# Antibody variants against a bacterial protein-serine/threonine phosphatase

The target, a bacterial protein-serine/threonine phosphatase or a domain of one: MNADTKRPKRQRRTKHNLTLQDYMTKHSPLKAGLKVTDEDENLEDVNQITRRIYLGNVQSAKSKKFFEDKKITAVLNCTKDIPNTFSKKDVEYMRIPVDDSLKERDFELMYKYMPVICEFIHKHADIQKNNILVHCAMGRERSAIAVAAYFVCKHRMTPHDACKYVMDKRPEAFWYGKSVNFDQALNRYYKDIKKRT

The starting antibody Fv, with each chain numbered sequentially: VH: EVQLVQSGAEVKKPGESLKISCKGSGYNIAHGPIGWVRQMPGKGLEWMGMIFPYNSETRYSPSFQGQVTISADKSITTAYLQWSSLKASDTAMYYCARSTDVDHFDNLGPWGQGTLVTVSS VL: DIVMTQTPLSSPVTLGQPASISCRSSQSVVDDLNNIYLSWLQQRPGQPPRLLIYKVSKRASGVPDRFSGSGAGTDFTLKISRVEAEDVGVYYCMQSLETPVTFGGGTKVEIK

Predicted structure:
Amino acid sequence: MNADTKRPKRQRRTKHNLTLQDYMTKHSPLKAGLKVTDEDENLEDVNQITRRIYLGNVQSAKSKKFFEDKKITAVLNCTKDIPNTFSKKDVEYMRIPVDDSLKERDFELMYKYMPVICEFIHKHADIQKNNILVHCAMGRERSAIAVAAYFVCKHRMTPHDACKYVMDKRPEAFWYGKSVNFDQALNRYYKDIKKRT
Amino acid sequence: EVQLVQSGAEVKKPGESLKISCKGSGYNIAHGPIGWVRQMPGKGLEWMGMIFPYNSETRYSPSFQGQVTISADKSITTAYLQWSSLKASDTAMYYCARSTDVDHFDNLGPWGQGTLVTVSS
Amino acid sequence: DIVMTQTPLSSPVTLGQPASISCRSSQSVVDDLNNIYLSWLQQRPGQPPRLLIYKVSKRASGVPDRFSGSGAGTDFTLKISRVEAEDVGVYYCMQSLETPVTFGGGTKVEIK
């Protein structure tokens, strides 16, 4: 059993008793009273998270106009099955083949990829000064937590602050309040980052 | 709610040193750059510089480069503006402001209440 | 440095009437991705500045819809559709495309 998949044993409770899961449940778009239908004109296929980082759904990942207008040259594809639409001569792709399955396997895979996710985003956005799309099918869960991992790693944010920042920029991020157990992966990753510092 | 609280007014003499502070409070403190803005009596706004709290990178206006030092504490909740030797022309109101964007001084959230610095013989 | 020039310097306005403030930049404030880094600040008497508008036309949180921004290239406008007593103060445009960040000279809006 991986320590992240069983109920955490009794741990010293800290001032962080408001867990990331509690925050996400309290502040999810559903609990905030946001409309949940695709007919809501306030929901966009893609949102700008930083100057160079975009978070979006599959429609944004297929949009030639978006790629041209925003000069997207890198894509983090957080799905098993959605194709990489554009030529690898024009766009550098990385695939994180994770489903929203609620299964331990997908949690473990997401957690294991978080360092690679962080370094891929950092390489393109911070070092090369290029523009990157991070996407999954809906741009709500897998890709949202991937961007949060980057903020945990490179901006020293807590998981709570990272997720809040993403939600402030893309209102539909973390739609169900439980990020299909990826919040546990992010919390574990944060602990790893804190050990290095 | 995020707020920026600045240190109190200062009355100083030319040649004295001074360090004023801008402390953030609330949940999402100091993730974007914190900038300092001078307003001389009866005048407009002048950007002095900024600091990115997560890595302590600073950028200064050429007019203030070498004239002041901008820093932040390791908790990244407080930014500072320092003079090693004040001049009478440093008499002004000093504001801090925080960007809600992590990588750009834009979409400014809270402003501090201001710190009046008076430098006279 | 990008110089920001505001007109008028003073705008006395009858309560309930519109006000319009212009800002011109000495060079483009648009990046290569067509993001436009032009903001408007309000400073009420005795108060710190506050953000009204960013990216030309986006209202900051809590800013009433009587405030609107427009413009392109180097020419930008802040409009107040119906001036209220609380709108008295000095308004500044600001560019943040590049450092140093620069402000316009300010426009005083007052009730006549």

Binding has not been measured; every structure and effect described here is a computed prediction.

Round 1. Heavy H31, in CDR-H1, rests against target M157 and D161 and hydrogen-bonds to the latter. Heavy D103, in CDR-H3, hydrogen-bonds to the backbone of target R51. What does heavy H31M/D103N do?

Result: Predicted binding is reduced, and the starting design remains the parent. The variant cannot be placed reliably on the target. Methionine lacks histidine's hydrogen-bond donor, and asparagine is a weaker acceptor than aspartate, so either change could be responsible.

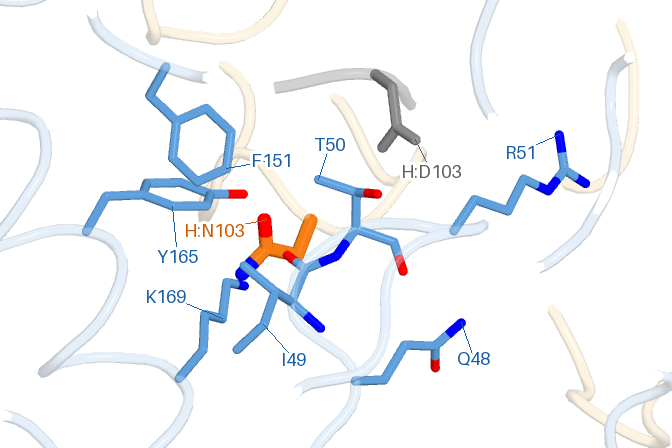
Heavy D103N is overlaid on the parent's pose near target T50 and R51, with the old side chain gray, the new one orange and target residues blue. Here and below, any dashes link polar atoms that lie close in one sampled model; a bond that most other predictions lack is treated as absent in the text.

Round 2. Heavy V102, in CDR-H3, lies against target H155 and Y165, with a backbone hydrogen bond to the tyrosine. Heavy H31 meets target M157 and D161. How does heavy H31I/V102F fare?

Result: The predicted effect is negative, so the parent stays. No dependable binding geometry emerges. Isoleucine cannot supply the hydrogen bond to target D161, and phenylalanine may be too bulky for the space valine occupies.

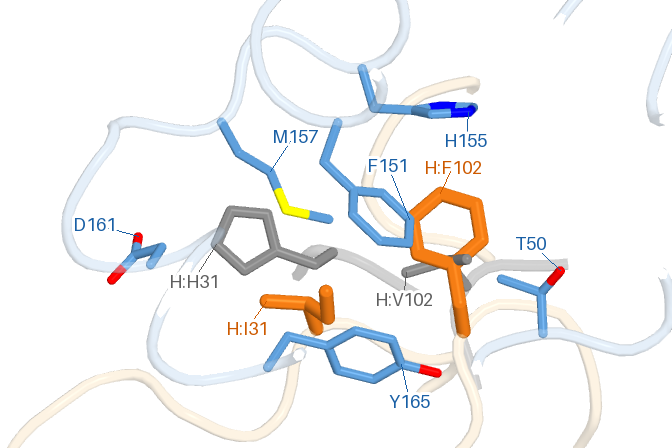
Heavy H31I/V102F is shown with target F151, H155, M157, D161 and Y165.

Round 3. Heavy Y27, in CDR-H1, touches target H160, while heavy D101, in CDR-H3, forms a salt bridge with target K169. What follows from heavy Y27G/D101N?

Result: The pair is predicted to improve binding, and this variant becomes the parent. Heavy G27 makes no lasting contact, and heavy N101 hydrogen-bonds to target K169. Elsewhere, heavy K74 and I76 reach target R156, and heavy D103 settles against target T50. A neutral amide may hold the lysine at a lower cost in shed water, although the two changes are not tested separately.

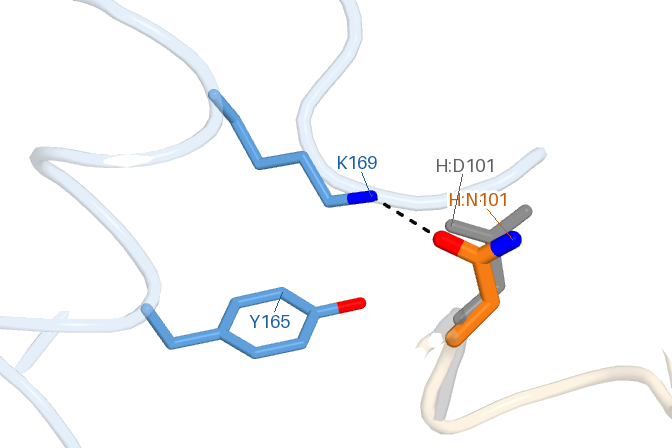
Heavy D101N is shown beside target Y165 and K169.

Round 4. In CDR-L1, light L33 leans on target K70 and K71, with a backbone hydrogen bond to the former. Light Y37 lies against target R51 and hydrogen-bonds to it. What is the effect of light L33G/Y37F?

Result: Predicted binding is improved, and both changes are carried forward. Light G33 only grazes target Y54, D69, K70 and N131, while light F37 stays against target R51 without the hydrogen bond. Light D31 regains the salt bridge to target R51 seen in the starting design, and light D32 switches its salt bridge from target K71 to R52. Heavy K74 and I76 release target R156. The small, flexible glycine may let the loop bring its aspartates to the arginines, but the phenylalanine could also contribute.

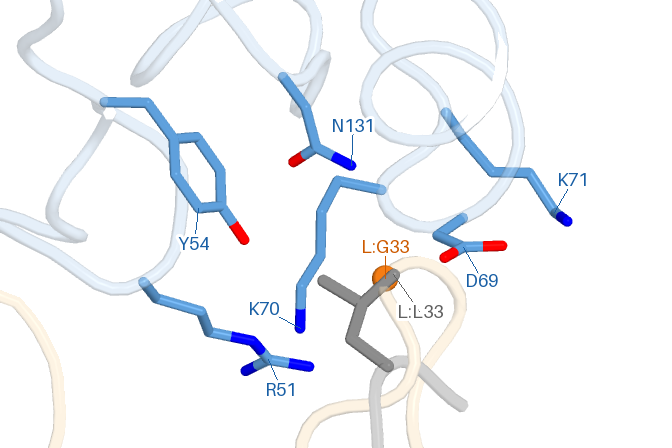
Light L33G is shown among target Y54, D69, K70, K71 and N131.

Round 5. Heavy N28, in CDR-H1, contacts target K164, and light D31 lies against target R51 in a salt bridge. How does heavy N28E with light D31L compare with the parent?

Result: The predicted effect is strongly negative, and neither change is kept. The variant's position on the target is uncertain. Leucine cannot pair with the arginine's charge, a loss that may outweigh any attraction between the new glutamate and target K164.

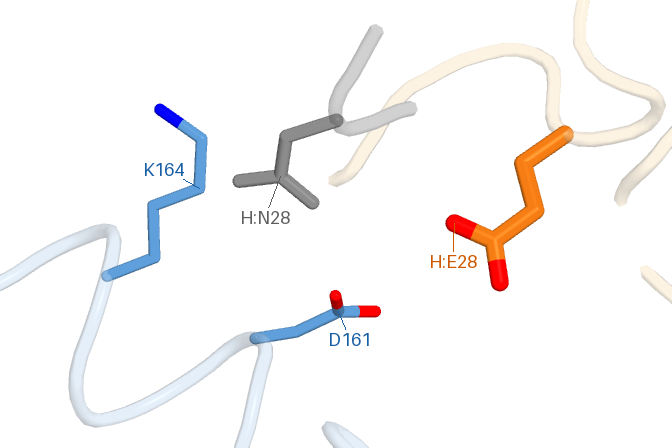
Heavy N28E is overlaid on the parent's pose near target D161 and K164.

Round 6. Light D31 pairs with the charge of target R51, and light N35, in the same loop, hydrogen-bonds to target Q48. What happens with light D31Q/N35Q?

Result: Predicted binding is greatly reduced, and the parent stands. Light Q31 hydrogen-bonds to target R51 in place of the salt bridge, and light Q35 touches target Q48 without a hydrogen bond. Two neighboring links also disappear: light D32 to target R52, and light N34 to the backbone of target D69. Polarity alone seems insufficient for this loop, where charge and side-chain length probably matter.

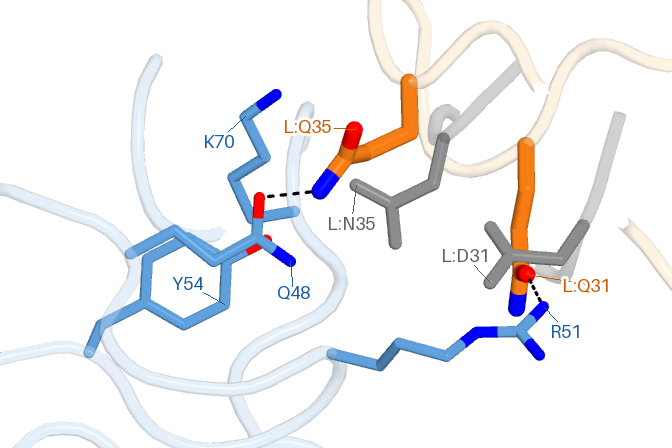
Light D31Q/N35Q is shown with target Q48, R51, Y54 and K70.

Round 7. Light D32 forms a salt bridge with target R52, and the ring of light F37 rests on target R51. What does light D32M/F37L do?

Result: It is predicted to impair binding severely and is set aside. With no reliable complex to inspect, the reason can only be inferred. Methionine removes a negative charge beside one arginine, and leucine removes a flat aromatic surface from the other.

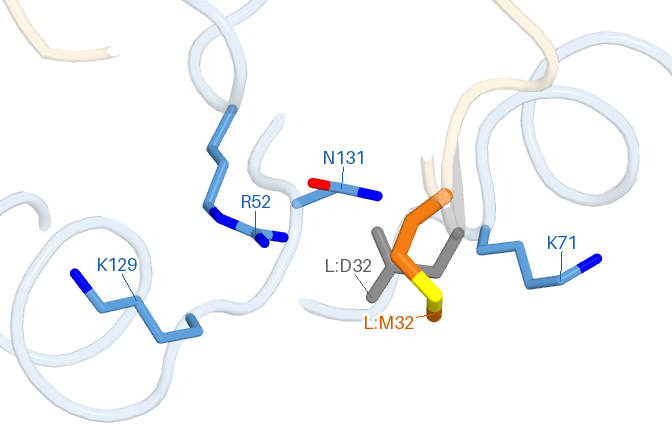
Light D32M is overlaid on the parent's pose near target R52, K71, K129 and N131.

Round 8. In CDR-H3, heavy N101 hydrogen-bonds to target K169, and heavy H104 sits against target R51. How does heavy N101D/H104D fare?

Result: Predicted binding is sharply reduced, so the parent is retained. Heavy D104 forms a salt bridge with target R51, but heavy D101 leaves target K169 for T50 and the R51 backbone. Heavy D103 loses its own bond to that backbone and lies near the like charge of target D126. Heavy Y54 also loses a backbone hydrogen bond to target R156. The added acids appear to rearrange the loop at a cost that a new salt bridge does not repay.

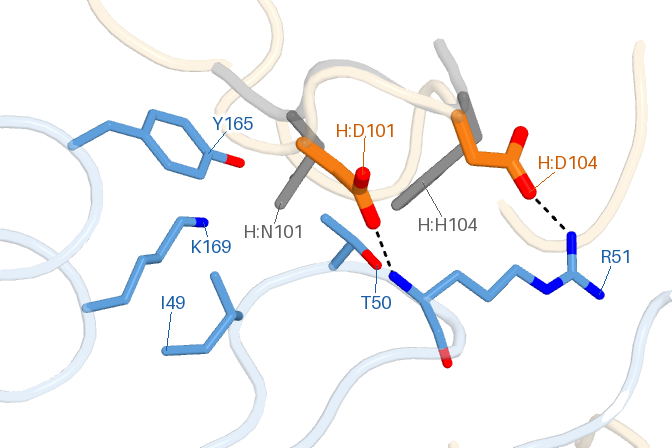
Heavy N101D/H104D is shown with target T50, R51, Y165 and K169.

Round 9. Heavy N55, in CDR-H2, has no persistent partner on the target. Heavy V102 touches target H155 and Y165 and bonds to the latter through its backbone. What follows from heavy N55D/V102P?

Result: The predicted effect is strongly negative, and the variant is dropped. It has no trustworthy placement on the target. Proline removes the backbone NH and constrains the loop, which could disrupt the bond to target Y165, though the added charge at heavy 55 may share the blame.

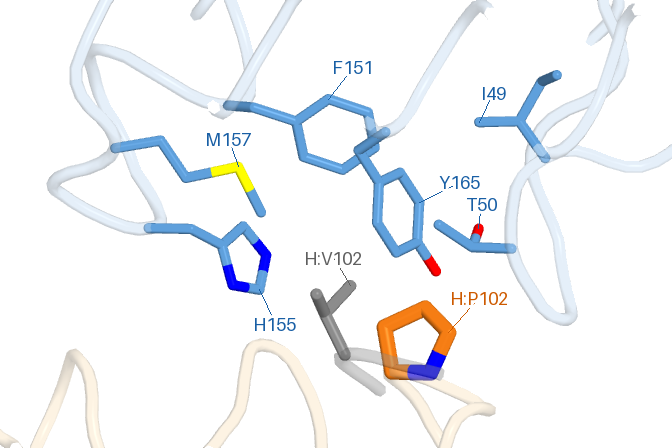
Heavy V102P is overlaid on the parent's pose near target F151, H155, M157 and Y165.

Round 10. Light N34 hydrogen-bonds to the backbone of target D69, and light N35 to target Q48. What is the effect of light N34P/N35R?

Result: These changes are predicted to impair binding greatly, leaving the parent in place. The modelled complex is too uncertain to show contacts. Proline cannot reproduce the asparagine's hydrogen bond, and arginine brings bulk and positive charge toward an already basic surface, so both are plausible causes.

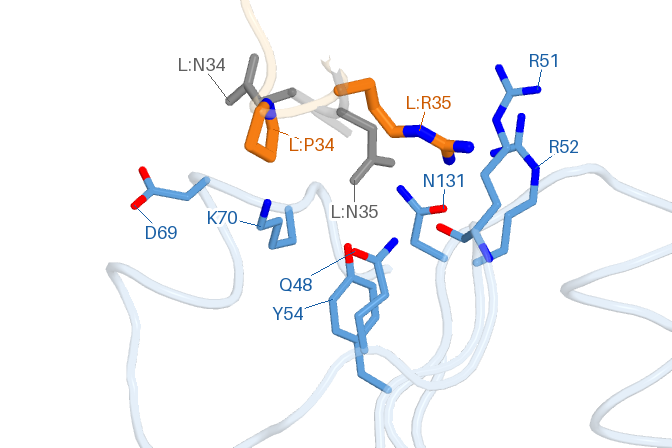
Light N34P/N35R is overlaid on the parent's pose near target Q48, R51, R52 and D69.

Round 11. Heavy N101 hydrogen-bonds to target K169, whereas light V30, in CDR-L1, makes no consistent target contact. What happens with heavy N101D and light V30L?

Result: Predicted binding is much reduced, and neither change is adopted. Heavy D101 forms a salt bridge with target K169, and light L30 still has no steady partner, so the contacts do not explain the loss. Rounds 3 and 8 also point toward asparagine over aspartate at heavy 101, but each comparison includes a second change.

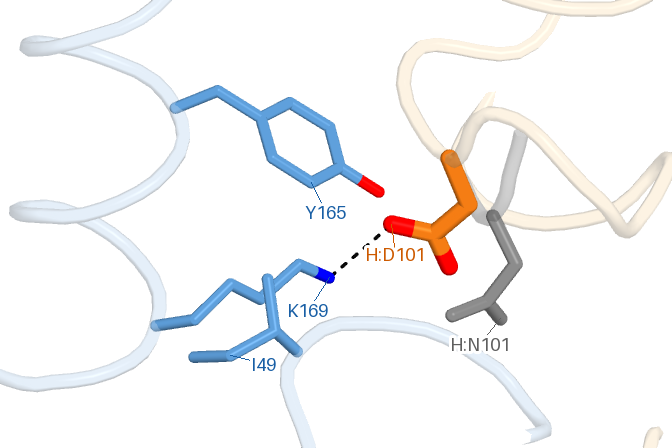
Heavy N101D is shown beside target I49, Y165 and K169.

Round 12. Heavy G27 has no lasting contact with the target, and heavy H104 rests against target R51. How does heavy G27Y/H104T compare with the parent?

Result: The predicted effect is positive, making this variant the new parent. The restored heavy Y27 just brushes target L18, and heavy T104 keeps the contact with target R51. These contacts offer little explanation. Threonine may fit more easily beside the arginine, or tyrosine may support the shape of CDR-H1.

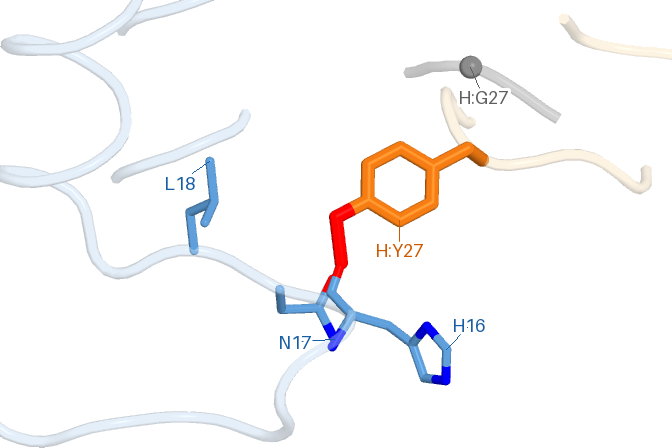
Heavy G27Y is shown near target H16, N17 and L18.

Round 13. Heavy D103 lies against target T50 and R51 and hydrogen-bonds to the arginine's backbone. Light D32 forms a salt bridge with target R52. What does heavy D103N with light D32W do?

Result: The combination is predicted to impair binding severely and is not kept. No binding arrangement is predicted with confidence. Both changes remove negative charge near the adjacent target arginines, and tryptophan may also be too large for its position.

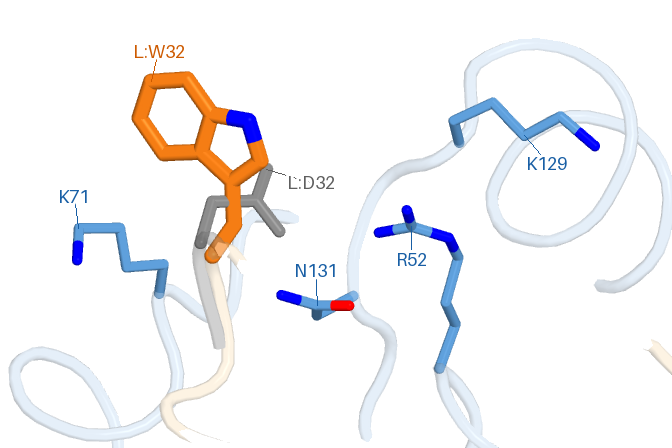
Light D32W is overlaid on the parent's pose near target R52, K71, K129 and N131.

Round 14. Heavy Y54, in CDR-H2, leans on target H155, and heavy T104 on target R51. How does heavy Y54L/T104Y fare?

Result: Predicted binding is reduced, and the parent stays. Heavy L54 touches target H155 and R156, and heavy Y104 remains against target R51. The heavy chain adds contacts with target F151, K164 and K169, but light N35 loses its hydrogen bond to target Q48. Leucine may match the histidine ring less well, or the larger residue at heavy 104 may disturb CDR-L1.

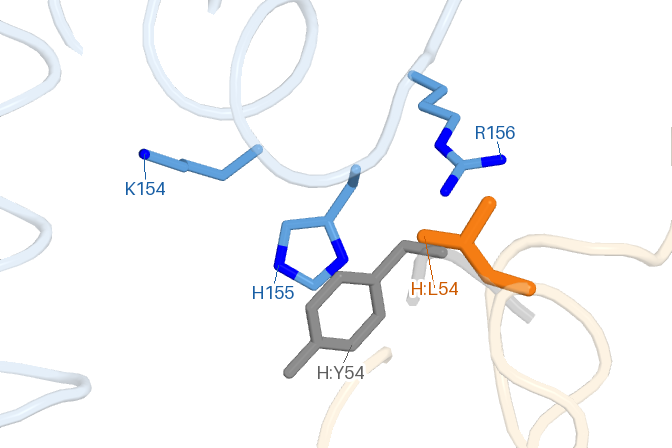
Heavy Y54L is shown with target K154, H155 and R156.

Round 15. Heavy V102 contacts target H155 and Y165, while light L97, in CDR-L3, only skims target R51. What follows from heavy V102I with light L97F?

Result: Predicted binding is essentially unchanged, so the parent is retained. Heavy I102 keeps valine's contacts, including the backbone hydrogen bond, and also reaches target T50, F151 and M157. Heavy T100 gains a backbone hydrogen bond to target K169, and light F97 remains peripheral. The site seems to tolerate a slightly larger branched side chain, with no evident benefit in this pairing.

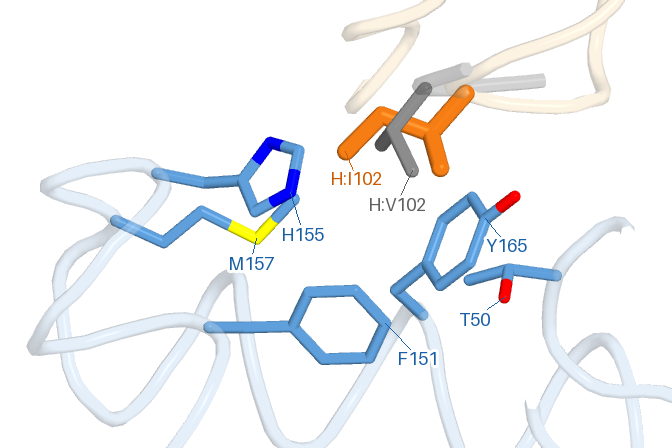
Heavy V102I is shown among target T50, F151, H155, M157 and Y165.

The best design overall comes from round 12 and is predicted to bind far better than the start. It differs by heavy D101N/H104T and light L33G/Y37F, and its interface is modelled with confidence.

Its sequence: VH: EVQLVQSGAEVKKPGESLKISCKGSGYNIAHGPIGWVRQMPGKGLEWMGMIFPYNSETRYSPSFQGQVTISADKSITTAYLQWSSLKASDTAMYYCARSTNVDTFDNLGPWGQGTLVTVSS VL: DIVMTQTPLSSPVTLGQPASISCRSSQSVVDDGNNIFLSWLQQRPGQPPRLLIYKVSKRASGVPDRFSGSGAGTDFTLKISRVEAEDVGVYYCMQSLETPVTFGGGTKVEIK

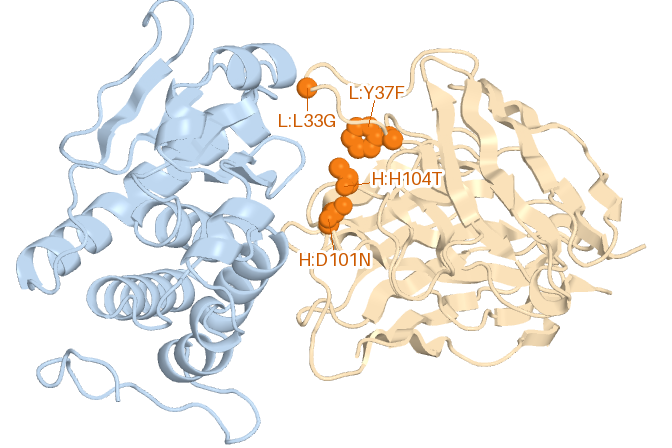
The whole final complex is shown with the target pale blue, the binder pale orange and the side chains that differ from the start as orange spheres.

The predictions favor a binder that surrounds target R51 and R52. Light D31 and D32 supply the opposing charges, heavy D103 bonds to the target R51 backbone, and aromatic light F37 and compact heavy T104 lie against that residue. Glycine at light 33 accompanies this arrangement, while short amides at light 34 and 35 hydrogen-bond to the target D69 backbone and to target Q48.

On the target's helical surface, the favored residues are a neutral amide at heavy 101 for target K169, valine or isoleucine at heavy 102 for target H155 and Y165, an aromatic ring at heavy 54 for target H155, and histidine at heavy 31 for target M157 and D161. Because every change is tested in a pair, these individual preferences remain inferences. The predictions argue against removing the CDR-L1 acids, adding acids to CDR-H3, lengthening light 35, putting phenylalanine at heavy 102, or placing proline at heavy 102 or light 34.